Scientist: The target is a bacterial DUF3253 domain-containing protein: MSKASDAAPDVNIQEREIETRMLELLGQRSPGSSICPSDVARSLASEERAWRALMEPVRSTAESLARRGVVRVTQGTSDVDLSQPVKGPVRIRRGADWPE

The starting design is a 90-residue minibinder: MSKEELIKEALEAIEEYYRVEKESENLSNPELFDNPEFIAAKERVMDLYEELVEEYGDKEFYEKFMNDEEDIEYLIEVIKYLIKKIEEEQ

Here is the predicted structure of the unmutated complex.
Amino acid sequence: MSKASDAAPDVNIQEREIETRMLELLGQRSPGSSICPSDVARSLASEERAWRALMEPVRSTAESLARRGVVRVTQGTSDVDLSQPVKGPVRIRRGADWPE
Amino acid sequence: MSKEELIKEALEAIEEYYRVEKESENLSNPELFDNPEFIAAKERVMDLYEELVEEYGDKEFYEKFMNDEEDIEYLIEVIKYLIKKIEEEQ
Repeated sequence: MSKASDAAPDVNIQEREIETRMLELLGQRSPGSSICPSDVARSLASEERAWRALMEPVRSTAESLARRGVVRVTQGTSDVDLSQPVKGPVRIRRGADWPE
Repeated sequence: MSKEELIKEALEAIEEYYRVEKESENLSNPELFDNPEFIAAKERVMDLYEELVEEYGDKEFYEKFMNDEEDIEYLIEVIKYLIKKIEEEQ
């Protein structure tokens, strides 16, 4: 049953669920560790079509969190900006403003 | 890490990844991606991939491997390619 405060579209609920899972996965590892966007998607869905459909929302969530400093998105030692086309895999790491 | 150590570590990490993947073949994806041993094995391969690409990637490499696939099997093939290239240049 929806609460009265849940008037927002389902995409906002999905984004919060993805964010929660992303932070959970990173928090379960040592501070210097990383995860891939597909780790988040695959942890939320077993069927390939389902988790691949989550890849764009996951990347968008990582971008939003990176703008807030909560995470970093990297290739090697460099931060990358997911609002631009990016070639190759990226990694998600804790950012400077990571909640303790 | 010396070139020889990096190659050795990368080959060992690939072997370990496949060993853990095989041991975990009965897990669903949610269970697999909560499994610390699997995630650690994958993370190690990713670390060695990034080091190899940073140290030995070049323009020819990027033209050959311009792929945004987030599939560990693809990354392992990239690692193998770079190792072969390094060994041929010795």

Where do they meet?

Colleague: The binder's second and third helices, a later loop and part of its fifth helix cover an arginine-rich face of the target. It includes target Arg21, the stretch from Arg29 to Ser46, Arg52, Arg59, the loop around Pro89 and the strand bearing Arg91. All the structures and binding effects here are computed predictions, not measurements.

Scientist: The first trial is p.Glu50Phe. Binder Glu50, in the third helix, touches target Gly76 and forms salt bridges with Arg91 and Arg93. Does the edit reduce affinity?

Colleague: Yes, predicted affinity falls sharply. No reliable bound arrangement emerges, so I can only infer that a neutral ring is a poor substitute for an acid beside those arginines.

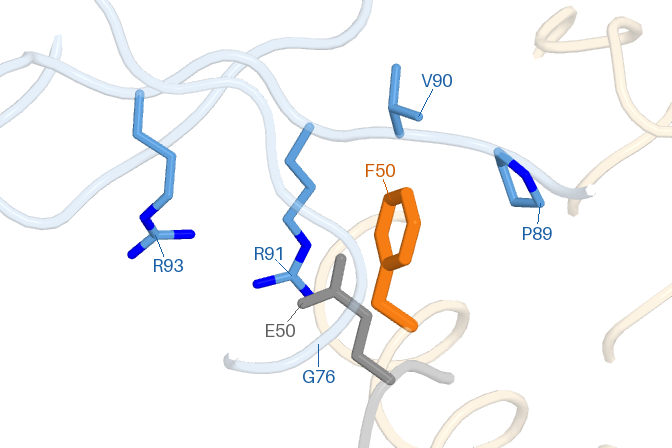
Binder p.Glu50Phe, with the old side chain gray, the new one orange, and target residues including Gly76, Arg91 and Arg93 blue. Dashes in these pictures mark polar contacts in a single prediction; some don't hold up in repeat predictions, and the text doesn't count them.

Scientist: What is the expected outcome of p.Glu50Tyr, replacing that same arginine-paired glutamate?

Colleague: Probably greatly diminished binding, again with the binder's placement uncertain. Tyrosine's hydroxyl can hydrogen-bond, but it apparently cannot stand in for the negative charge.

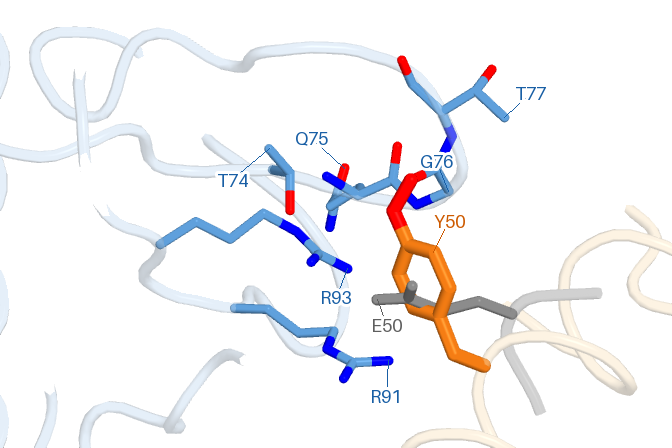
Binder p.Glu50Tyr, shown with target Gln75, Gly76, Arg91 and Arg93.

Scientist: Binder Glu43, also in the third helix, hydrogen-bonds to target Ser33 and the backbone of Ser34. What consequence does p.Glu43Ile have?

Colleague: Predicted binding becomes weaker. Isoleucine rests against target Arg29 and Ser34, but its side chain cannot hydrogen-bond, and the packing probably fails to repay that loss.

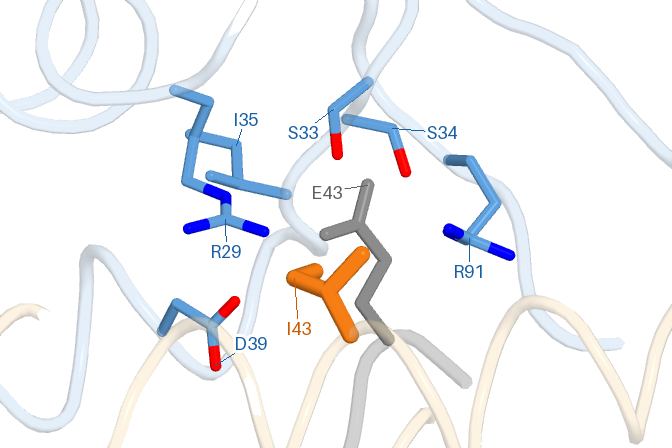
Binder p.Glu43Ile, shown with target Arg29, Ser33 and Ser34.

Scientist: Next is p.Glu50Ala + p.Glu70Gln. Binder Glu50 pairs with its arginines, while Glu70, in the loop, touches target Pro37 and Pro89, bonds to the Ser38 backbone and pairs with Arg59. Improvement or regression?

Colleague: A large predicted regression, with no dependable model of the complex. Removing acids plausibly weakens attraction to this positive surface, though I cannot separate the edits' effects.

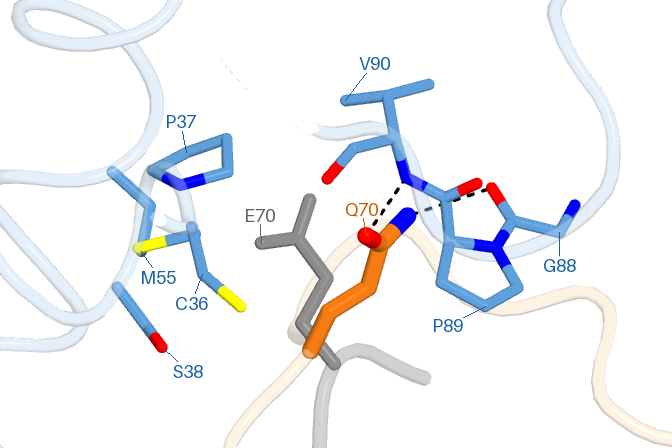
Binder p.Glu70Gln, shown with target Pro37, Ser38 and Pro89.

Scientist: Rate p.Glu50Ala + p.Asn67Asp: helps, hurts or neutral? Besides replacing the partner of target Arg91 and Arg93, it changes binder loop residue Asn67, which bonds backbone to backbone with target Gly88.

Colleague: It hurts badly in the prediction, leaving no trustworthy contacts to inspect. The net charge is unchanged, which suggests that where an acid sits matters.

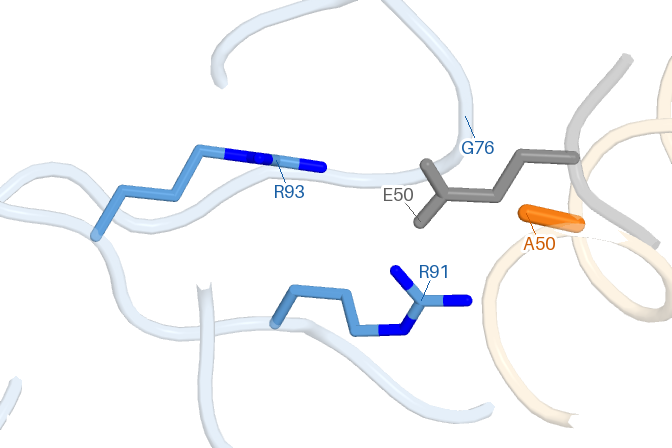
Binder p.Glu50Ala, shown with target Gly76, Arg91 and Arg93.

Scientist: Does p.Glu43Arg, replacing the glutamate that bonds to target Ser33 and Ser34, improve recognition?

Colleague: No, predicted recognition worsens greatly, and the binder finds no convincing placement. A long, positive side chain may be unwelcome near target Arg29 and Arg91. The starting design remains the current lead.

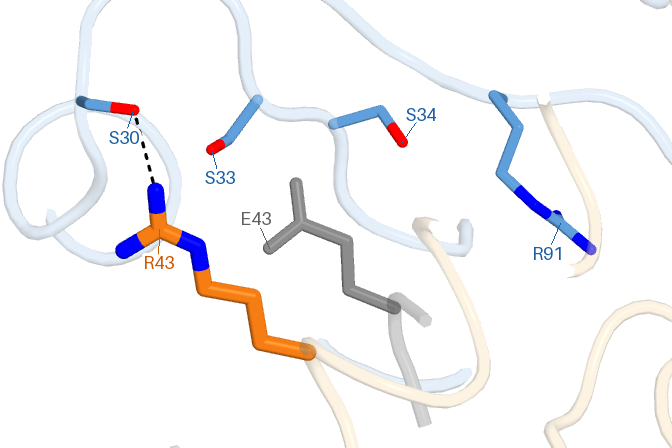
Binder p.Glu43Arg, shown with target Ser33, Ser34 and Arg91.

Scientist: With p.Glu70Asp, the loop acid that reaches target Pro37, Ser38, Arg59 and Pro89 becomes shorter. Does that reduce affinity?

Colleague: No, predicted affinity increases, and this becomes the current lead. Asp70 gives up the Arg59 salt bridge but lies against target Cys36 and Ser38, hydrogen-bonding to the serine's side chain as well as its backbone. The shorter reach seems to position the carboxylate better for that serine.

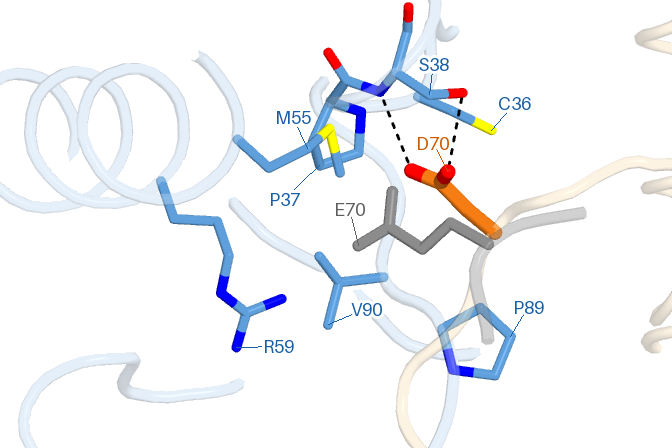
Binder p.Glu70Asp, shown with target Cys36, Ser38 and Arg59.

Scientist: In this lead, binder Glu50 pairs with target Arg91, and binder Asn67 keeps its backbone bond to target Gly88. What should we expect from p.Glu50Phe + p.Asn67Ser?

Colleague: Probably much diminished binding. The modelled ring contacts target Gln75, Gly76, Pro89 and Arg91, while Ser67 only grazes Gly88 and Pro89. The added packing apparently cannot make up for the lost salt bridge and backbone bond.

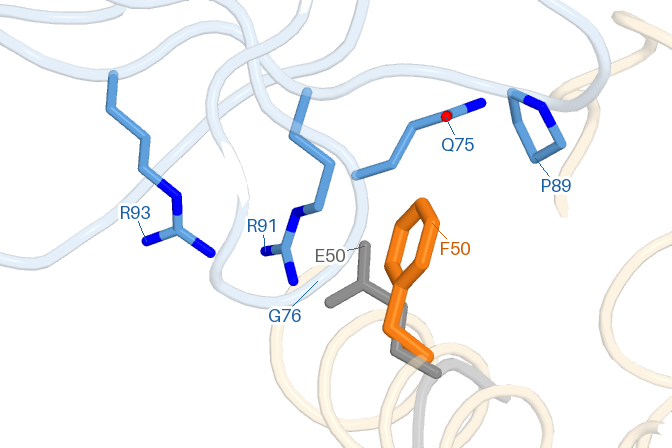
Binder p.Glu50Phe, shown with target Gln75, Gly76, Pro89 and Arg91.

Scientist: What does p.Glu50Phe + p.Glu69Asp do? Binder Glu50 pairs with target Arg91, and Glu69, in the binder's loop, with target Arg52.

Colleague: Computed binding becomes far weaker, and the geometry is too uncertain to interpret. That fits the earlier phenylalanine results, so it says little about Asp69 itself.

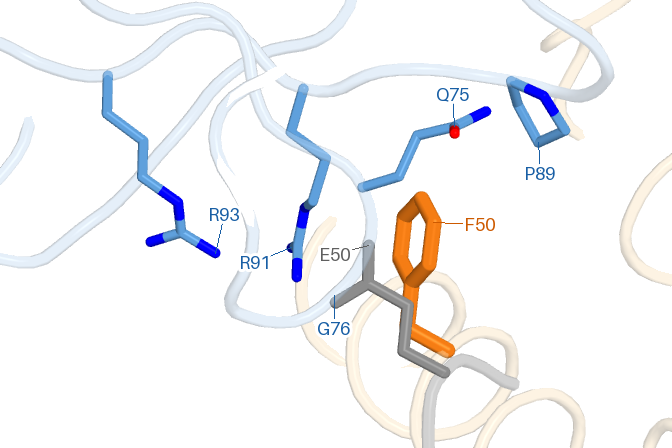
Binder p.Glu50Phe, shown with target Gly76, Pro89, Arg91 and Arg93.

Scientist: Binder Asp34, in the second helix, pairs with target Arg21. Binder Met46, in the third, lies against target Pro89 and Arg91. Is p.Asp34Glu + p.Met46His an improvement or a regression?

Colleague: A predicted regression. Glu34 finds no lasting partner, while His46 touches target Cys36 and hydrogen-bonds to Arg91. Hydrogen bonds appear elsewhere, but binder Ile39 and Glu50 lose their packing against target Arg29 and Arg91, respectively. Either edit could be responsible.

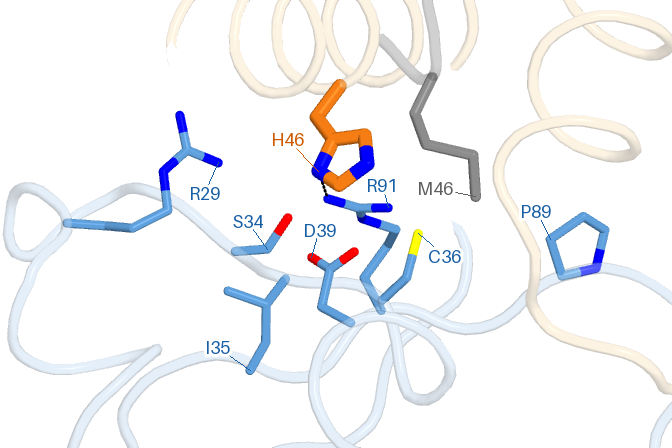
Binder p.Met46His, shown with target Cys36, Pro89 and Arg91.

Scientist: How do you rate p.Asp34Glu + p.Ile39Val? Binder Asp34 has that Arg21 salt bridge, and Ile39, in the third helix, leans on target Arg29.

Colleague: It helps greatly in the prediction, and both edits join the current lead. Glu34 keeps the salt bridge and packs against target Arg21 and Gln28, despite approaching the negative Glu24. Val39 still touches Arg29. Longer reach at 34 and less bulk at 39 may work together, since Glu34 made no such contacts alongside His46.

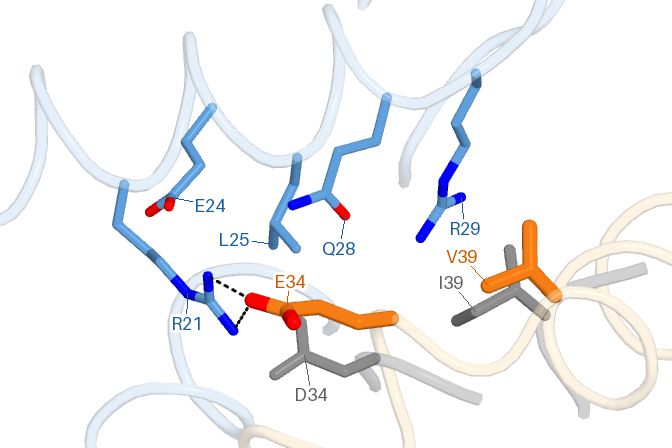
Binder p.Asp34Glu + p.Ile39Val, shown with target Arg21, Glu24, Gln28 and Arg29.

Scientist: Binder Met46 now sits against target Cys36 and Arg91. Does p.Met46His alone improve recognition?

Colleague: No, modelled recognition is far worse. Histidine keeps those neighbours and adds a hydrogen bond to Arg91, but the binder shifts, rearranging its second helix's contacts. Flexible methionine probably fits here in a way that a rigid, polar ring cannot.

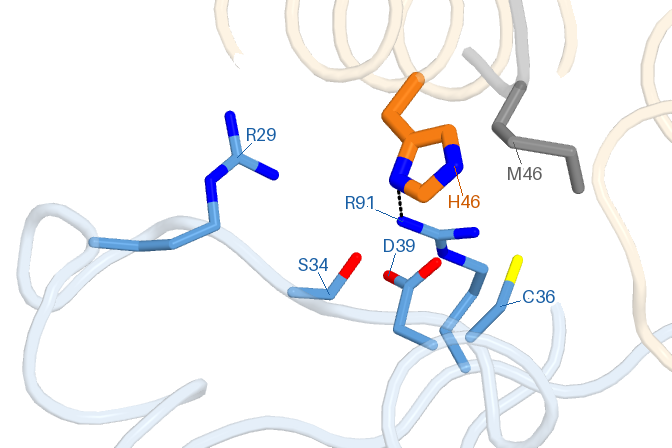
Binder p.Met46His, shown with target Cys36, Asp39 and Arg91.

Scientist: Binder Val39 touches target Arg29, and binder Leu75, in the fifth helix, touches target Pro89. Does p.Val39Ala + p.Leu75Ile reduce affinity?

Colleague: No, predicted affinity rises, so both edits are carried forward. Each residue keeps its partner. Binder Lys42 now packs against target Asp39, and target Arg42 gains a salt bridge with binder Asp71 while losing its packing with binder Asn29. The binder may seat better, but neither edit can take sole credit.

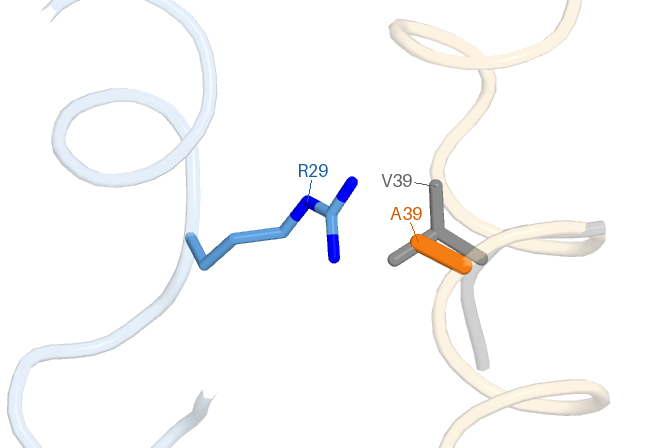
Binder p.Val39Ala, shown with target Arg29.

Scientist: Binder Asn29, in the second helix, bonds to the target's Arg42 backbone and touches Ser46. Binder Glu43 now engages target Ser33, Ser34 and Arg91. What is expected of p.Asn29Ser + p.Glu43Lys?

Colleague: Binding is expected to diminish sharply. Neither new residue holds a stable contact, and binder Asp71 loses its salt bridge. Charge reversal at 43 is a likely contributor, given the arginine result, although Ser29 may cost something too.

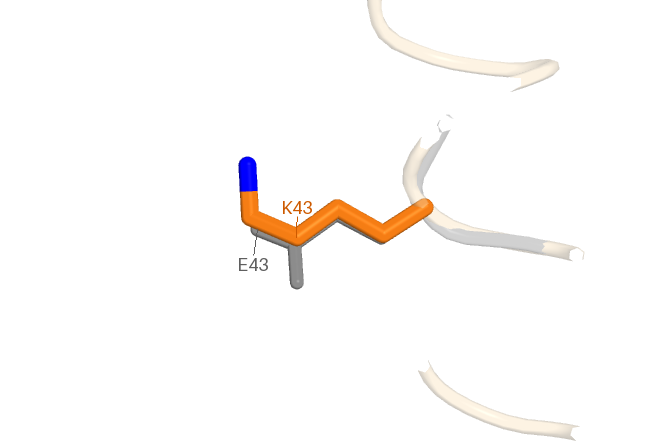
Binder p.Glu43Lys, with the old binder laid onto the new pose and no target residue near enough to draw.

Scientist: Binder Glu50 pairs with target Arg91 and bonds to the Gly76 backbone, while Asp68, in the binder's loop, only brushes target Arg59 and Gly88. What follows from p.Glu50Asn + p.Asp68Asn?

Colleague: Predicted binding weakens. Asn68 gains packing and a hydrogen bond with Arg59, but Asn50 merely touches Gly76. Losing the Arg91 salt bridge probably outweighs the gain.

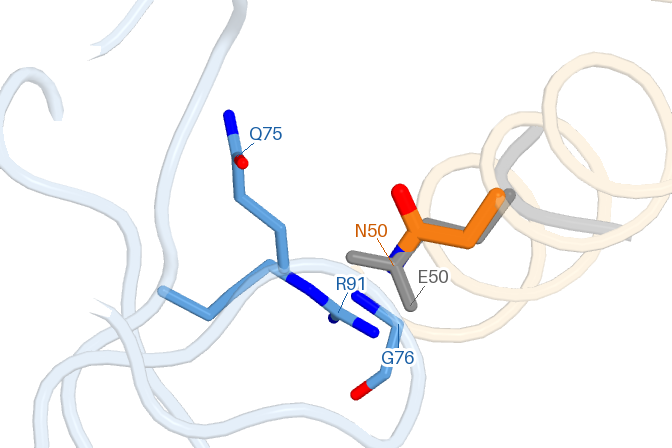
Binder p.Glu50Asn, shown with target Gln75, Gly76 and Arg91.

Scientist: In the binder's third helix, Ala39 touches target Arg29 and Lys42 forms a salt bridge with target Asp39. Is p.Ala39Val + p.Lys42Val a step forward or back?

Colleague: A large step back, as modelled. Val39 still meets Arg29, but Val42 scarcely reaches Asp39, and binder Glu34 loses target Gln28. Since an earlier lead carried Val39, I suspect the missing lysine, though this trial does not isolate it.

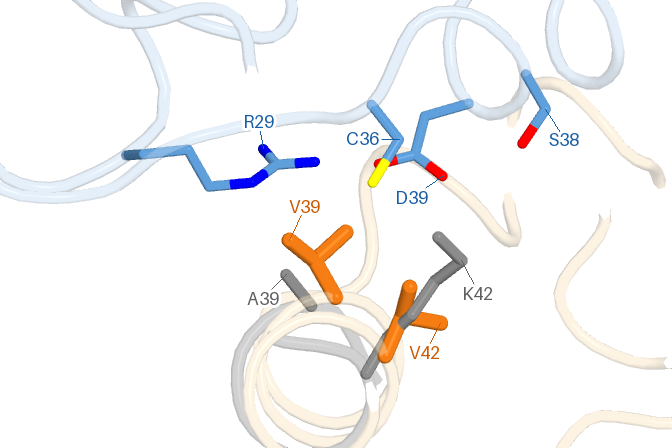
Binder p.Ala39Val + p.Lys42Val, shown with target Arg29 and Asp39.

Scientist: Binder Asn29 contacts target Arg42 and Ser46, and binder Glu34 pairs with target Arg21, beside Gln28 and Glu24. Does p.Asn29Trp + p.Glu34Arg improve recognition?

Colleague: No, predicted recognition worsens. Trp29 spreads over target Arg42, Ala45, Ser46 and Trp51, while Arg34 pairs with Glu24 but sits near the positive Arg21. That repulsion, with hydrogen bonds lost at binder positions 29, 30 and 33, may outweigh the new contacts.

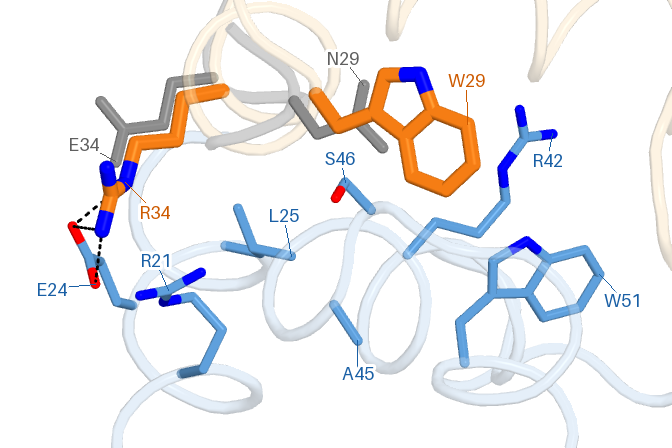
Binder p.Asn29Trp + p.Glu34Arg, shown with target Arg21, Glu24, Arg42 and Trp51.

Scientist: Which design comes out best overall?

Colleague: The one carrying p.Asp34Glu + p.Ile39Ala + p.Glu70Asp + p.Leu75Ile. It is predicted to bind far better than the start, with a confidently modelled interface. Its sequence is: MSKEELIKEALEAIEEYYRVEKESENLSNPELFENPEFAAAKERVMDLYEELVEEYGDKEFYEKFMNDEDDIEYIIEVIKYLIKKIEEEQ

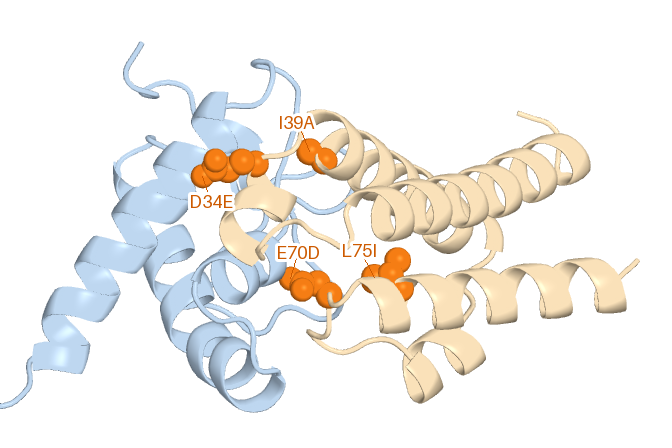
The whole final complex, with the target pale blue, the binder pale orange and side chains that differ from the start as orange spheres.

Scientist: So what does this target want from a binder?

Colleague: The predictions favor precisely placed acids: binder Glu43 and Glu50 around target Arg91, with Glu43 also bonding to Ser33 and Ser34, and the shorter Asp70 at target Ser38. Binder Glu34, Glu69 and Asp71 meet further arginines, while binder Lys42 complements target Asp39. For packing, they favor flexible Met46 against target Cys36 and Arg91, a small residue at binder position 39, and Ile75 on target Pro89, although the choices at 34, 39, 42 and 75 rest on combined edits. Binder Phe33 and Tyr49 add aromatic contacts that no trial varies.

They disfavor aromatic or other neutral replacements at 50, isoleucine or a positive charge at 43, and histidine at 46. On this surface, extra packing is generally predicted to be a poor trade for a well-placed salt bridge or hydrogen bond.